# Substitutions in a nanobody against a STAS/SEC14 domain-containing protein

The target is a STAS/SEC14 domain-containing protein from Gammaproteobacteria.

Target sequence: MNQFLAHGQFYIRTEGQCLYTQMLGVWNKEGTERYSQAVKNQAQRMLSSPWARIVDLAEFEGGGSEVTAELTRLQRWAKDNSCIYVVFILPKSLVEYMLQSAHDVYQPFEIVQSKQEAEILAQQQLQQYTVI

Starting nanobody (both chains are numbered sequentially): EVQLVESGGGLVQAGGSLRLSCAASGFTVSRYPMYWYRQAPGKEREWVAAIMTLGTTYYADSVKGRFTISRDNSKNTVYLQMNSLKPEDTAVYYCNVWIVSGSGDIDNYWGQGTQVTVSS

This is the structural model for those sequences.
């Protein structure tokens, strides 16, 4: 039996037009594909209006290049599907990597250190998207 | 219209200092994260420094301790103070922002760039 089991724990919840995800532990390609599909499924009812993501990586422990590649594709998908803002909660070890890869984010983003800050900023950005 | 205009580049000897400015119009610099990138000839553009909406700053390892990003909200301007410059810092420096434009589109804006040349 090969080791093709999905690996990587996550939680997803939505509130209004904000999608919160938390990623924990070490991930493989299959776990990341499962996560990507879950994000897309949960976002389906948001796609006709602007929405925001909070991506909590505080307990994320990595997963290698195939994981990074899939997460980049998910980020592009979100931008192409009405996601107007992303807030990352990052451990210090991931900050430089994310900022060196920011050209692959393709949308406004913020890095914060707490869930409370992330929720405040996401709501502020959604409110500011009101046409005047 | 959103515009970013970099200035302050030039020729400087190794060990010297320069301060780059990024004058912004069409948006308020304190409401969005602002970034500095650089691109040396024949290389990919690389991230140098960031200042977040809440004021937290981040730096690439190659410039940490030598460069400082800051902003002056009264002038709607972001700065990059570059000290202890090395020939490896030679590049065109760009400021960058991602914003929702007045038309509702999500847009990535870059300035025209300012050349920094560090001679040995």
């Amino acid at each position: 039996m090969n080791q093709f089991l999905a690996h990587g724990q996550f939680y997803i919840r939505t509130e209004g037009q904000c999608l919160y995800t938390q990623m924990l532990g070490v991930w493989n390609k299959e776990g990341t594909e499962r996560y990507s599909q879950a994000v897309k499924n949960q976002a389906q009812r948001m796609l006709s209006s602007p929405w925001a993501r909070i991506v909590d990586l505080a307990e994320f422990e990595g997963g290698g290049s195939e994981v990074t590649a899939e997460l980049t594709r998910l980020q592009r998908w979100a931008k192409d599907n009405s996601c107007i803002y992303v807030v990352f909660i990052l451990p210090k070890s991931l900050v430089e990597y994310m900022l060196q890869s920011a050209h692959d984010v393709y949308q406004p983003f913020e890095i914060v250190q707490s869930k409370q800050e992330a929720e405040i900023l996401a709501q502020q950005q959604l409110q500011q998207y009101t046409v005047i | 219209e959103v515009q970013l205009v970099e200035s302050g580049g030039g020729l400087v000897q190794a060990g010297g200092s320069l301060r780059l400015s990024c004058a912004a119009s069409g948006f308020t610099v304190s409401r969005y994260p602002m970034y500095w990138y650089r691109q040396a000839p024949g290389k990919e553009r690389e991230w140098v420094a960031a200042i977040m909406t809440l004021g937290t700053t981040y730096y690439a390892d190659s410039v940490k301790g030598r460069f400082t990003i800051s902003r002056d909200n009264s002038k709607n301007t972001v700065y990059l103070q570059m000290n202890s410059l090395k020939p490896e810092d030679t590049a065109v420096y760009y400021c960058n922002v991602w914003i929702v434009s007045g038309s509702g589109d999500i847009d990535n804006y870059w300035g025209q760039g300012t050349q920094v040349t560090v001679s040995s």

All structures and binding effects described here are computed, not measured.

## CDR1 and CDR2

Trial 1 introduces p.Arg31Lys + p.Tyr58Thr. Binder Arg31 (CDR1) hydrogen-bonds to target Gln128, and Tyr58 (CDR2) rests on target Val95, Leu99 and Ile111. When the pair is modeled, the complex is destabilized. No reliable pose emerges, and the two effects cannot be separated.

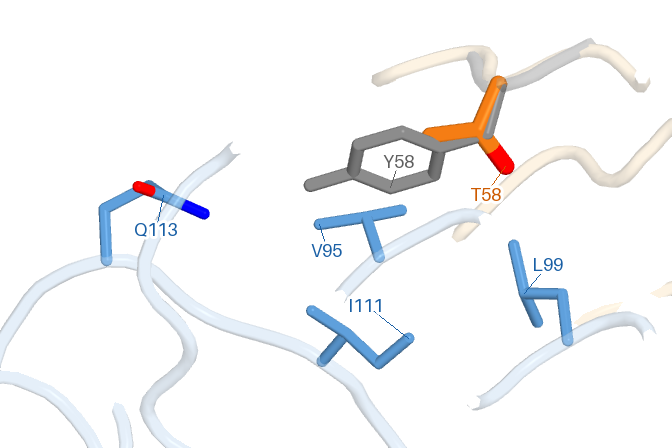
p.Tyr58Thr overlaid on the earlier pose, with the old side chain gray, the new one orange and target Val95, Leu99, Ile111 and Gln113 blue. Only one of the repeated predictions is pictured each time, with dashes for its possible hydrogen bonds; some don't hold up in repeat predictions, and the text doesn't count them.

Trial 2 tests p.Pro33His in CDR1, where proline grazes target Phe109 and Glu110. Computationally, this binder compares unfavorably with the starting design. Its placement is uncertain, but proline's backbone constraint may help shape the loop.

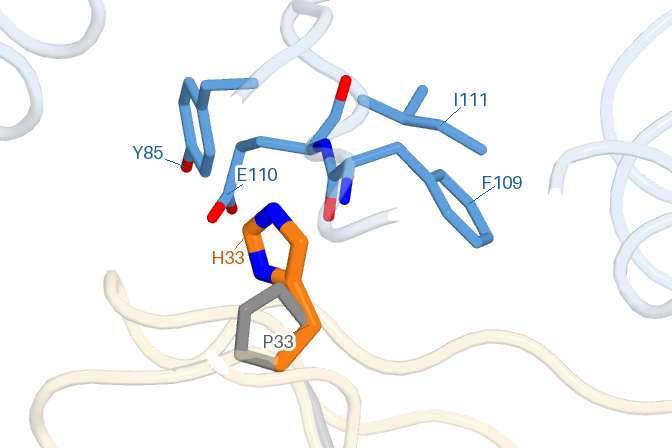
p.Pro33His overlaid on the earlier pose, near target Tyr85, Phe109, Glu110 and Ile111.

Trial 3 applies p.Tyr35Ser to a CDR1 tyrosine lying against target Phe109. Under this substitution, predicted binding is essentially unaffected. Serine makes no lasting contact, suggesting that the tyrosine contributes little overall. The starting design is retained.

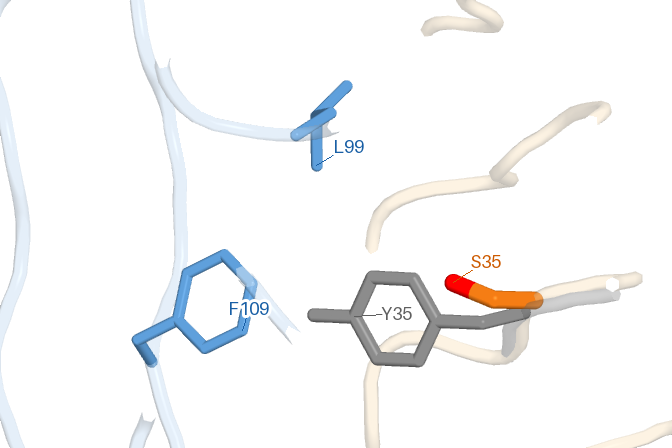
p.Tyr35Ser with target Leu99 and Phe109.

Trial 4 combines p.Tyr35Phe + p.Leu54Gly, replacing that same tyrosine and a CDR2 leucine that touches target Leu121. With both engineered in, the target is predicted to find a tighter partner, and the pair is carried forward. Phe35 contacts target Leu99 and Phe109, Gly54 has no stable contact, and binder Tyr37 gains a hydrogen bond to the target Leu99 backbone. Losing a hydroxyl may suit this nonpolar patch, although neither substitution is isolated here.

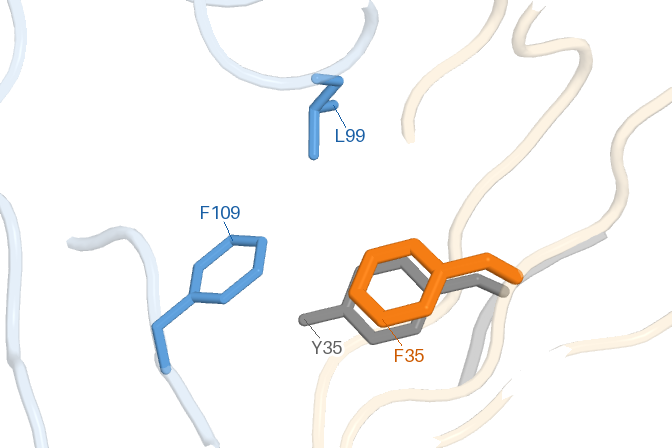
p.Tyr35Phe with target Leu99 and Phe109.

Trial 5 makes p.Tyr58Asn, removing a ring that now lies on target Val95 and Leu99. When it is modeled, the complex is less stable than with the best design so far. Asparagine touches both residues, but a small polar amide probably covers them less well.

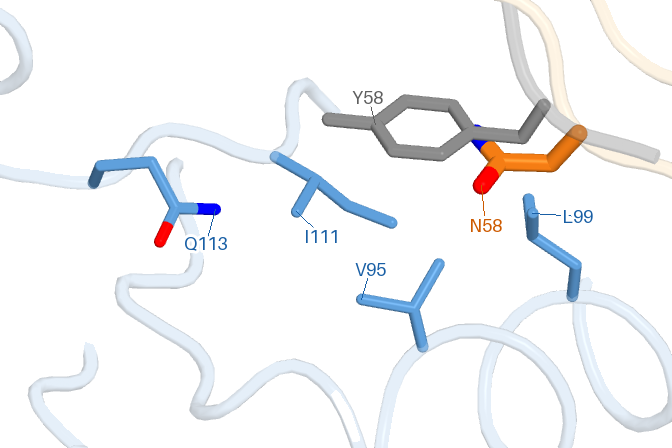
p.Tyr58Asn with target Val95, Leu99, Ile111 and Gln113.

## CDR2 and CDR3

Trial 6 pairs p.Tyr58Val + p.Ile106Val. Binder Tyr58 covers target Val95 and Leu99, while Ile106 (CDR3) meets target Ile84, Gln107 and Pro108. Computationally, the variant binds far less favorably than the best design so far. It has no dependable pose; shrinking two packing residues may be responsible, but their shares are unknown.

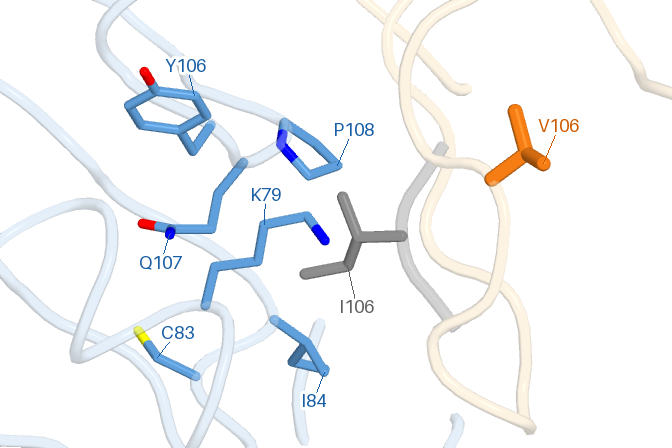
p.Ile106Val overlaid on the earlier pose, near target Lys79, Ile84, Gln107 and Pro108.

Trial 7 is the reversion p.Gly54Leu, at a glycine with no persistent target contact. Under it, predicted binding is better, and leucine is kept. Leu54 again meets target Leu121, plausibly restoring hydrophobic burial. Binder Phe35 trades target Leu99 for Ala102, binder Met52 gains target Phe109, and binder Tyr37 and Trp47 lose backbone hydrogen bonds. The design now differs from the start only by p.Tyr35Phe, so that substitution is favorable alone.

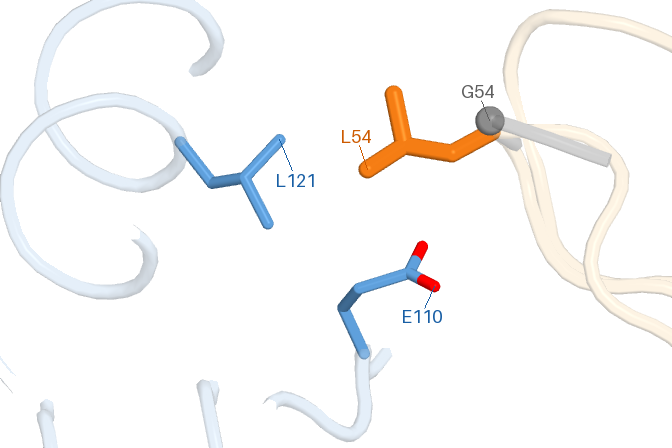
p.Gly54Leu with target Glu110 and Leu121.

Trial 8 places p.Gly102Phe in CDR3, where glycine forms a backbone hydrogen bond with target Tyr129. If it is engineered in, the target is expected to find a looser partner. Phe102 only brushes Tyr129 and the bond disappears, although binder Ile106 gains target Ile84. The loop may need a conformation that glycine adopts more easily.

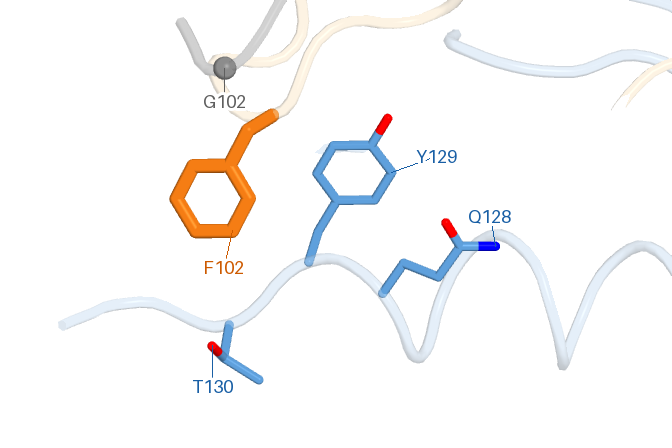
p.Gly102Phe with target Gln128, Tyr129 and Thr130.

Trial 9 examines p.Met52Leu in CDR2, where methionine lies across target Phe109 and Glu110. When it is modeled, the complex is strongly destabilized. No trustworthy pose is obtained, but branched leucine may fit this target strand less well than slender, flexible methionine.

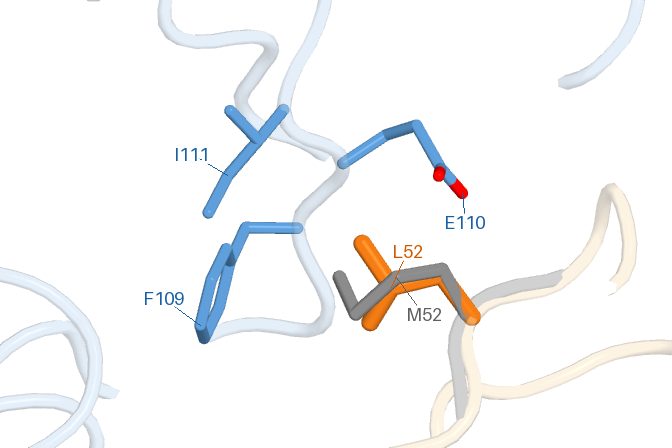
p.Met52Leu overlaid on the earlier pose, near target Phe109, Glu110 and Ile111.

Trial 10 introduces p.Ser103Trp at a CDR3 serine that just reaches target Tyr129. Computationally, this binder compares unfavorably with the best design so far. Tryptophan finds no steady partner, so its bulk apparently adds no useful packing. Among other shifts, binder Met52 loses target Phe109.

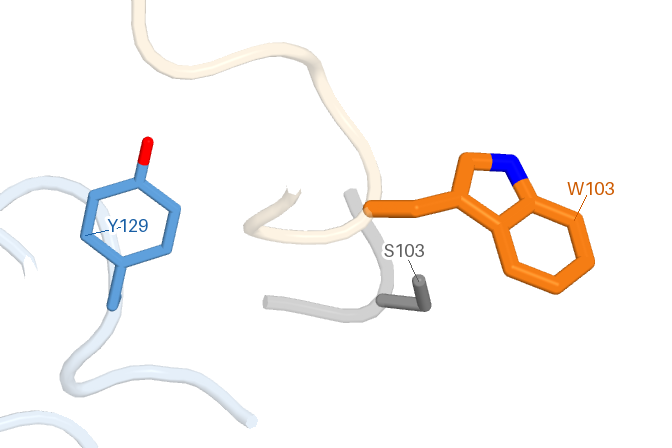
p.Ser103Trp with target Tyr129.

Trial 11 tests p.Ile106Leu, replacing a binder isoleucine now against target Lys79 and Gln107. Under this substitution, predicted binding improves, and it is carried forward. Leu106 has no sustained contact, so local packing does not explain the gain. The binder may settle differently: its Pro33, Met52 and Leu54 gain target Glu110, Ile111 and Glu117, respectively, while its Tyr32, Phe35 and Met52 each lose a contact.

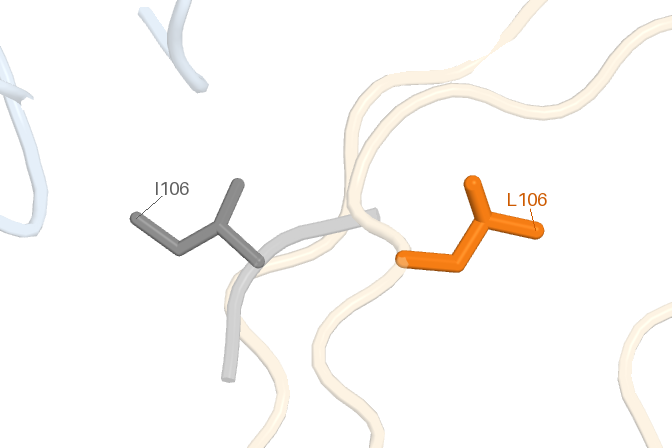
p.Ile106Leu with the old binder overlaid on the new pose and no target residue close enough to draw.

## Aromatic contacts and neighboring loop positions

Trial 12 combines p.Tyr32Gln + p.Phe35Ala in CDR1. Tyr32 skims target Gln125, and Phe35 rests on target Phe109. With both engineered in, the target is predicted to find a much looser partner. Neither new residue holds a contact, and binder Trp98 loses target Tyr106, Gln107 and Pro108, despite new contacts from binder Arg45 and Leu106. The two rings may jointly support CDR3, but serine was tolerated at position 35, so alanine cannot be singled out.

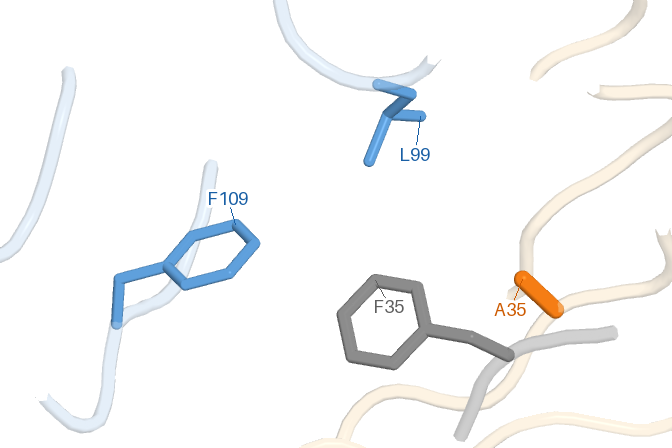
p.Phe35Ala with target Leu99 and Phe109.

Trial 13 applies p.Tyr58Val alone. The tyrosine now contacts target Val95 and Ile111 and hydrogen-bonds to target Gln113. When the substitution is modeled, the complex is markedly destabilized. Valine retains only Val95, and its shorter reach and missing hydroxyl probably matter in this background.

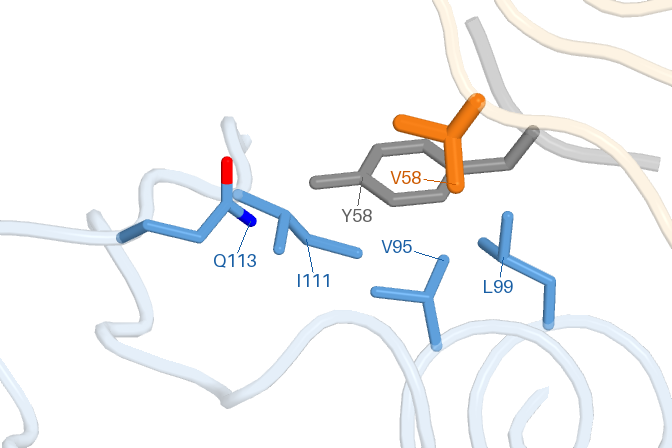
p.Tyr58Val with target Val95, Leu99, Ile111 and Gln113.

Trial 14 makes p.Ser101Gly in CDR3, where serine lightly touches target Tyr129. Computationally, this binder compares favorably with the best design so far and replaces it. Glycine touches Tyr129 just as lightly, while binder Tyr58 gains target Leu99 and binder Met52 loses target Glu110. The contacts give no clear explanation, though added backbone freedom may help.

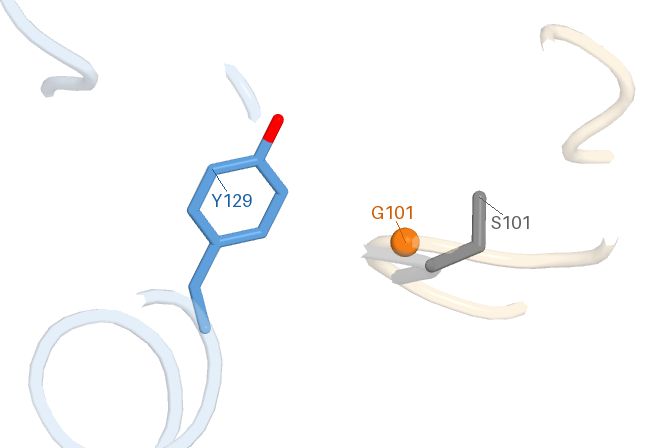
p.Ser101Gly with target Tyr129.

Trial 15 repeats p.Tyr58Val with Gly101 present. Here the tyrosine covers target Val95 and Leu99 and hydrogen-bonds to target Gln113. Under the substitution, predicted binding is about the same, and tyrosine stays. Valine meets target Val95 and Glu96, binder Thr56 reaches target Lys92, and binder Asp61 gains a backbone hydrogen bond with target Gln100. These contacts may compensate for the ring, whose value appears to depend on the background.

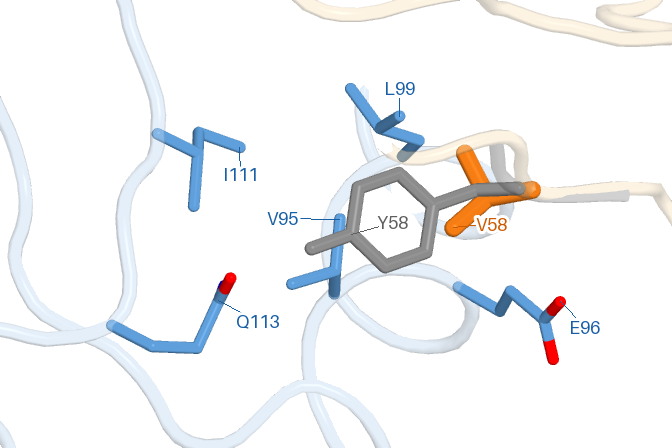
p.Tyr58Val with target Val95, Glu96, Leu99, Ile111 and Gln113.

Trial 16 tests p.Pro33Val, where the binder's proline now sits against target Glu110. If valine is engineered in, the target is expected to find a looser partner. The Glu110 contact survives, but binder Tyr58 loses its hydrogen bond to target Gln113. Together with the histidine result, this suggests that proline helps position the binder.

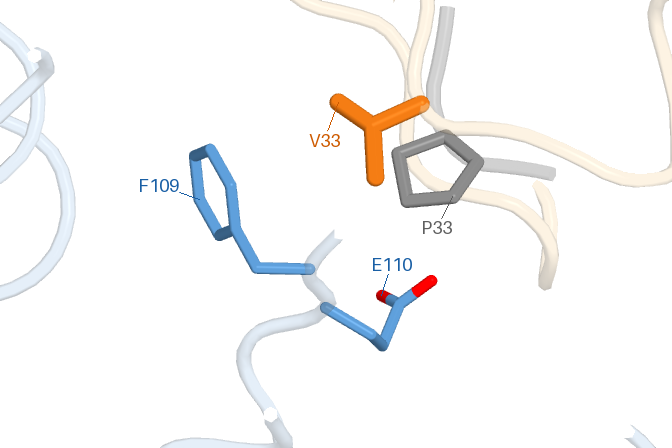
p.Pro33Val with target Phe109 and Glu110.

## The resulting interface

The best design overall comes from trial 14 and carries p.Tyr35Phe + p.Ser101Gly + p.Ile106Leu. It is predicted to bind far better than the starting nanobody, with a confidently modeled interface.

Final sequence: EVQLVESGGGLVQAGGSLRLSCAASGFTVSRYPMFWYRQAPGKEREWVAAIMTLGTTYYADSVKGRFTISRDNSKNTVYLQMNSLKPEDTAVYYCNVWIVGGSGDLDNYWGQGTQVTVSS

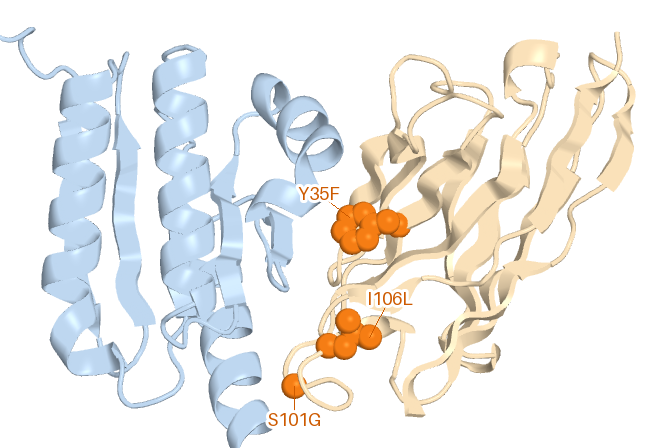
The final complex, with the target pale blue, the binder pale orange and side chains that differ from the start as orange spheres.

The predictions favor nonpolar and aromatic coverage of target Val95, Leu99 and the stretch from Tyr106 to Ile111. Binder Phe35 meets Leu99 and Phe109, framework Trp47 lies over Glu96, Leu99 and Gln100, and Trp98 spans Tyr106 to Phe109. Binder Tyr58 covers Val95 and Leu99 while hydrogen-bonding to Gln113, and Val100 sits among target Ile84, Tyr85, Pro108, Gln125 and Tyr129.

Polar contacts complete the modeled interface. Binder Arg31 and Thr53 hydrogen-bond to target Gln128 and Glu110, respectively, while binder Lys64 and Asp107 form salt bridges with target Glu96 and Lys79. Of these binder positions, only 31 was varied, and never alone.

Within the binder, the predictions favor rigid proline at 33, flexible methionine at 52, leucine at 54 and 106, and glycine at 101 and 102. They disfavor bulky aromatics at 102 and 103, near target Tyr129, and removing the rings at 32 and 35 together. Smaller residues at 58 are also best avoided, since none improves predicted binding and valine is tolerated in only one background.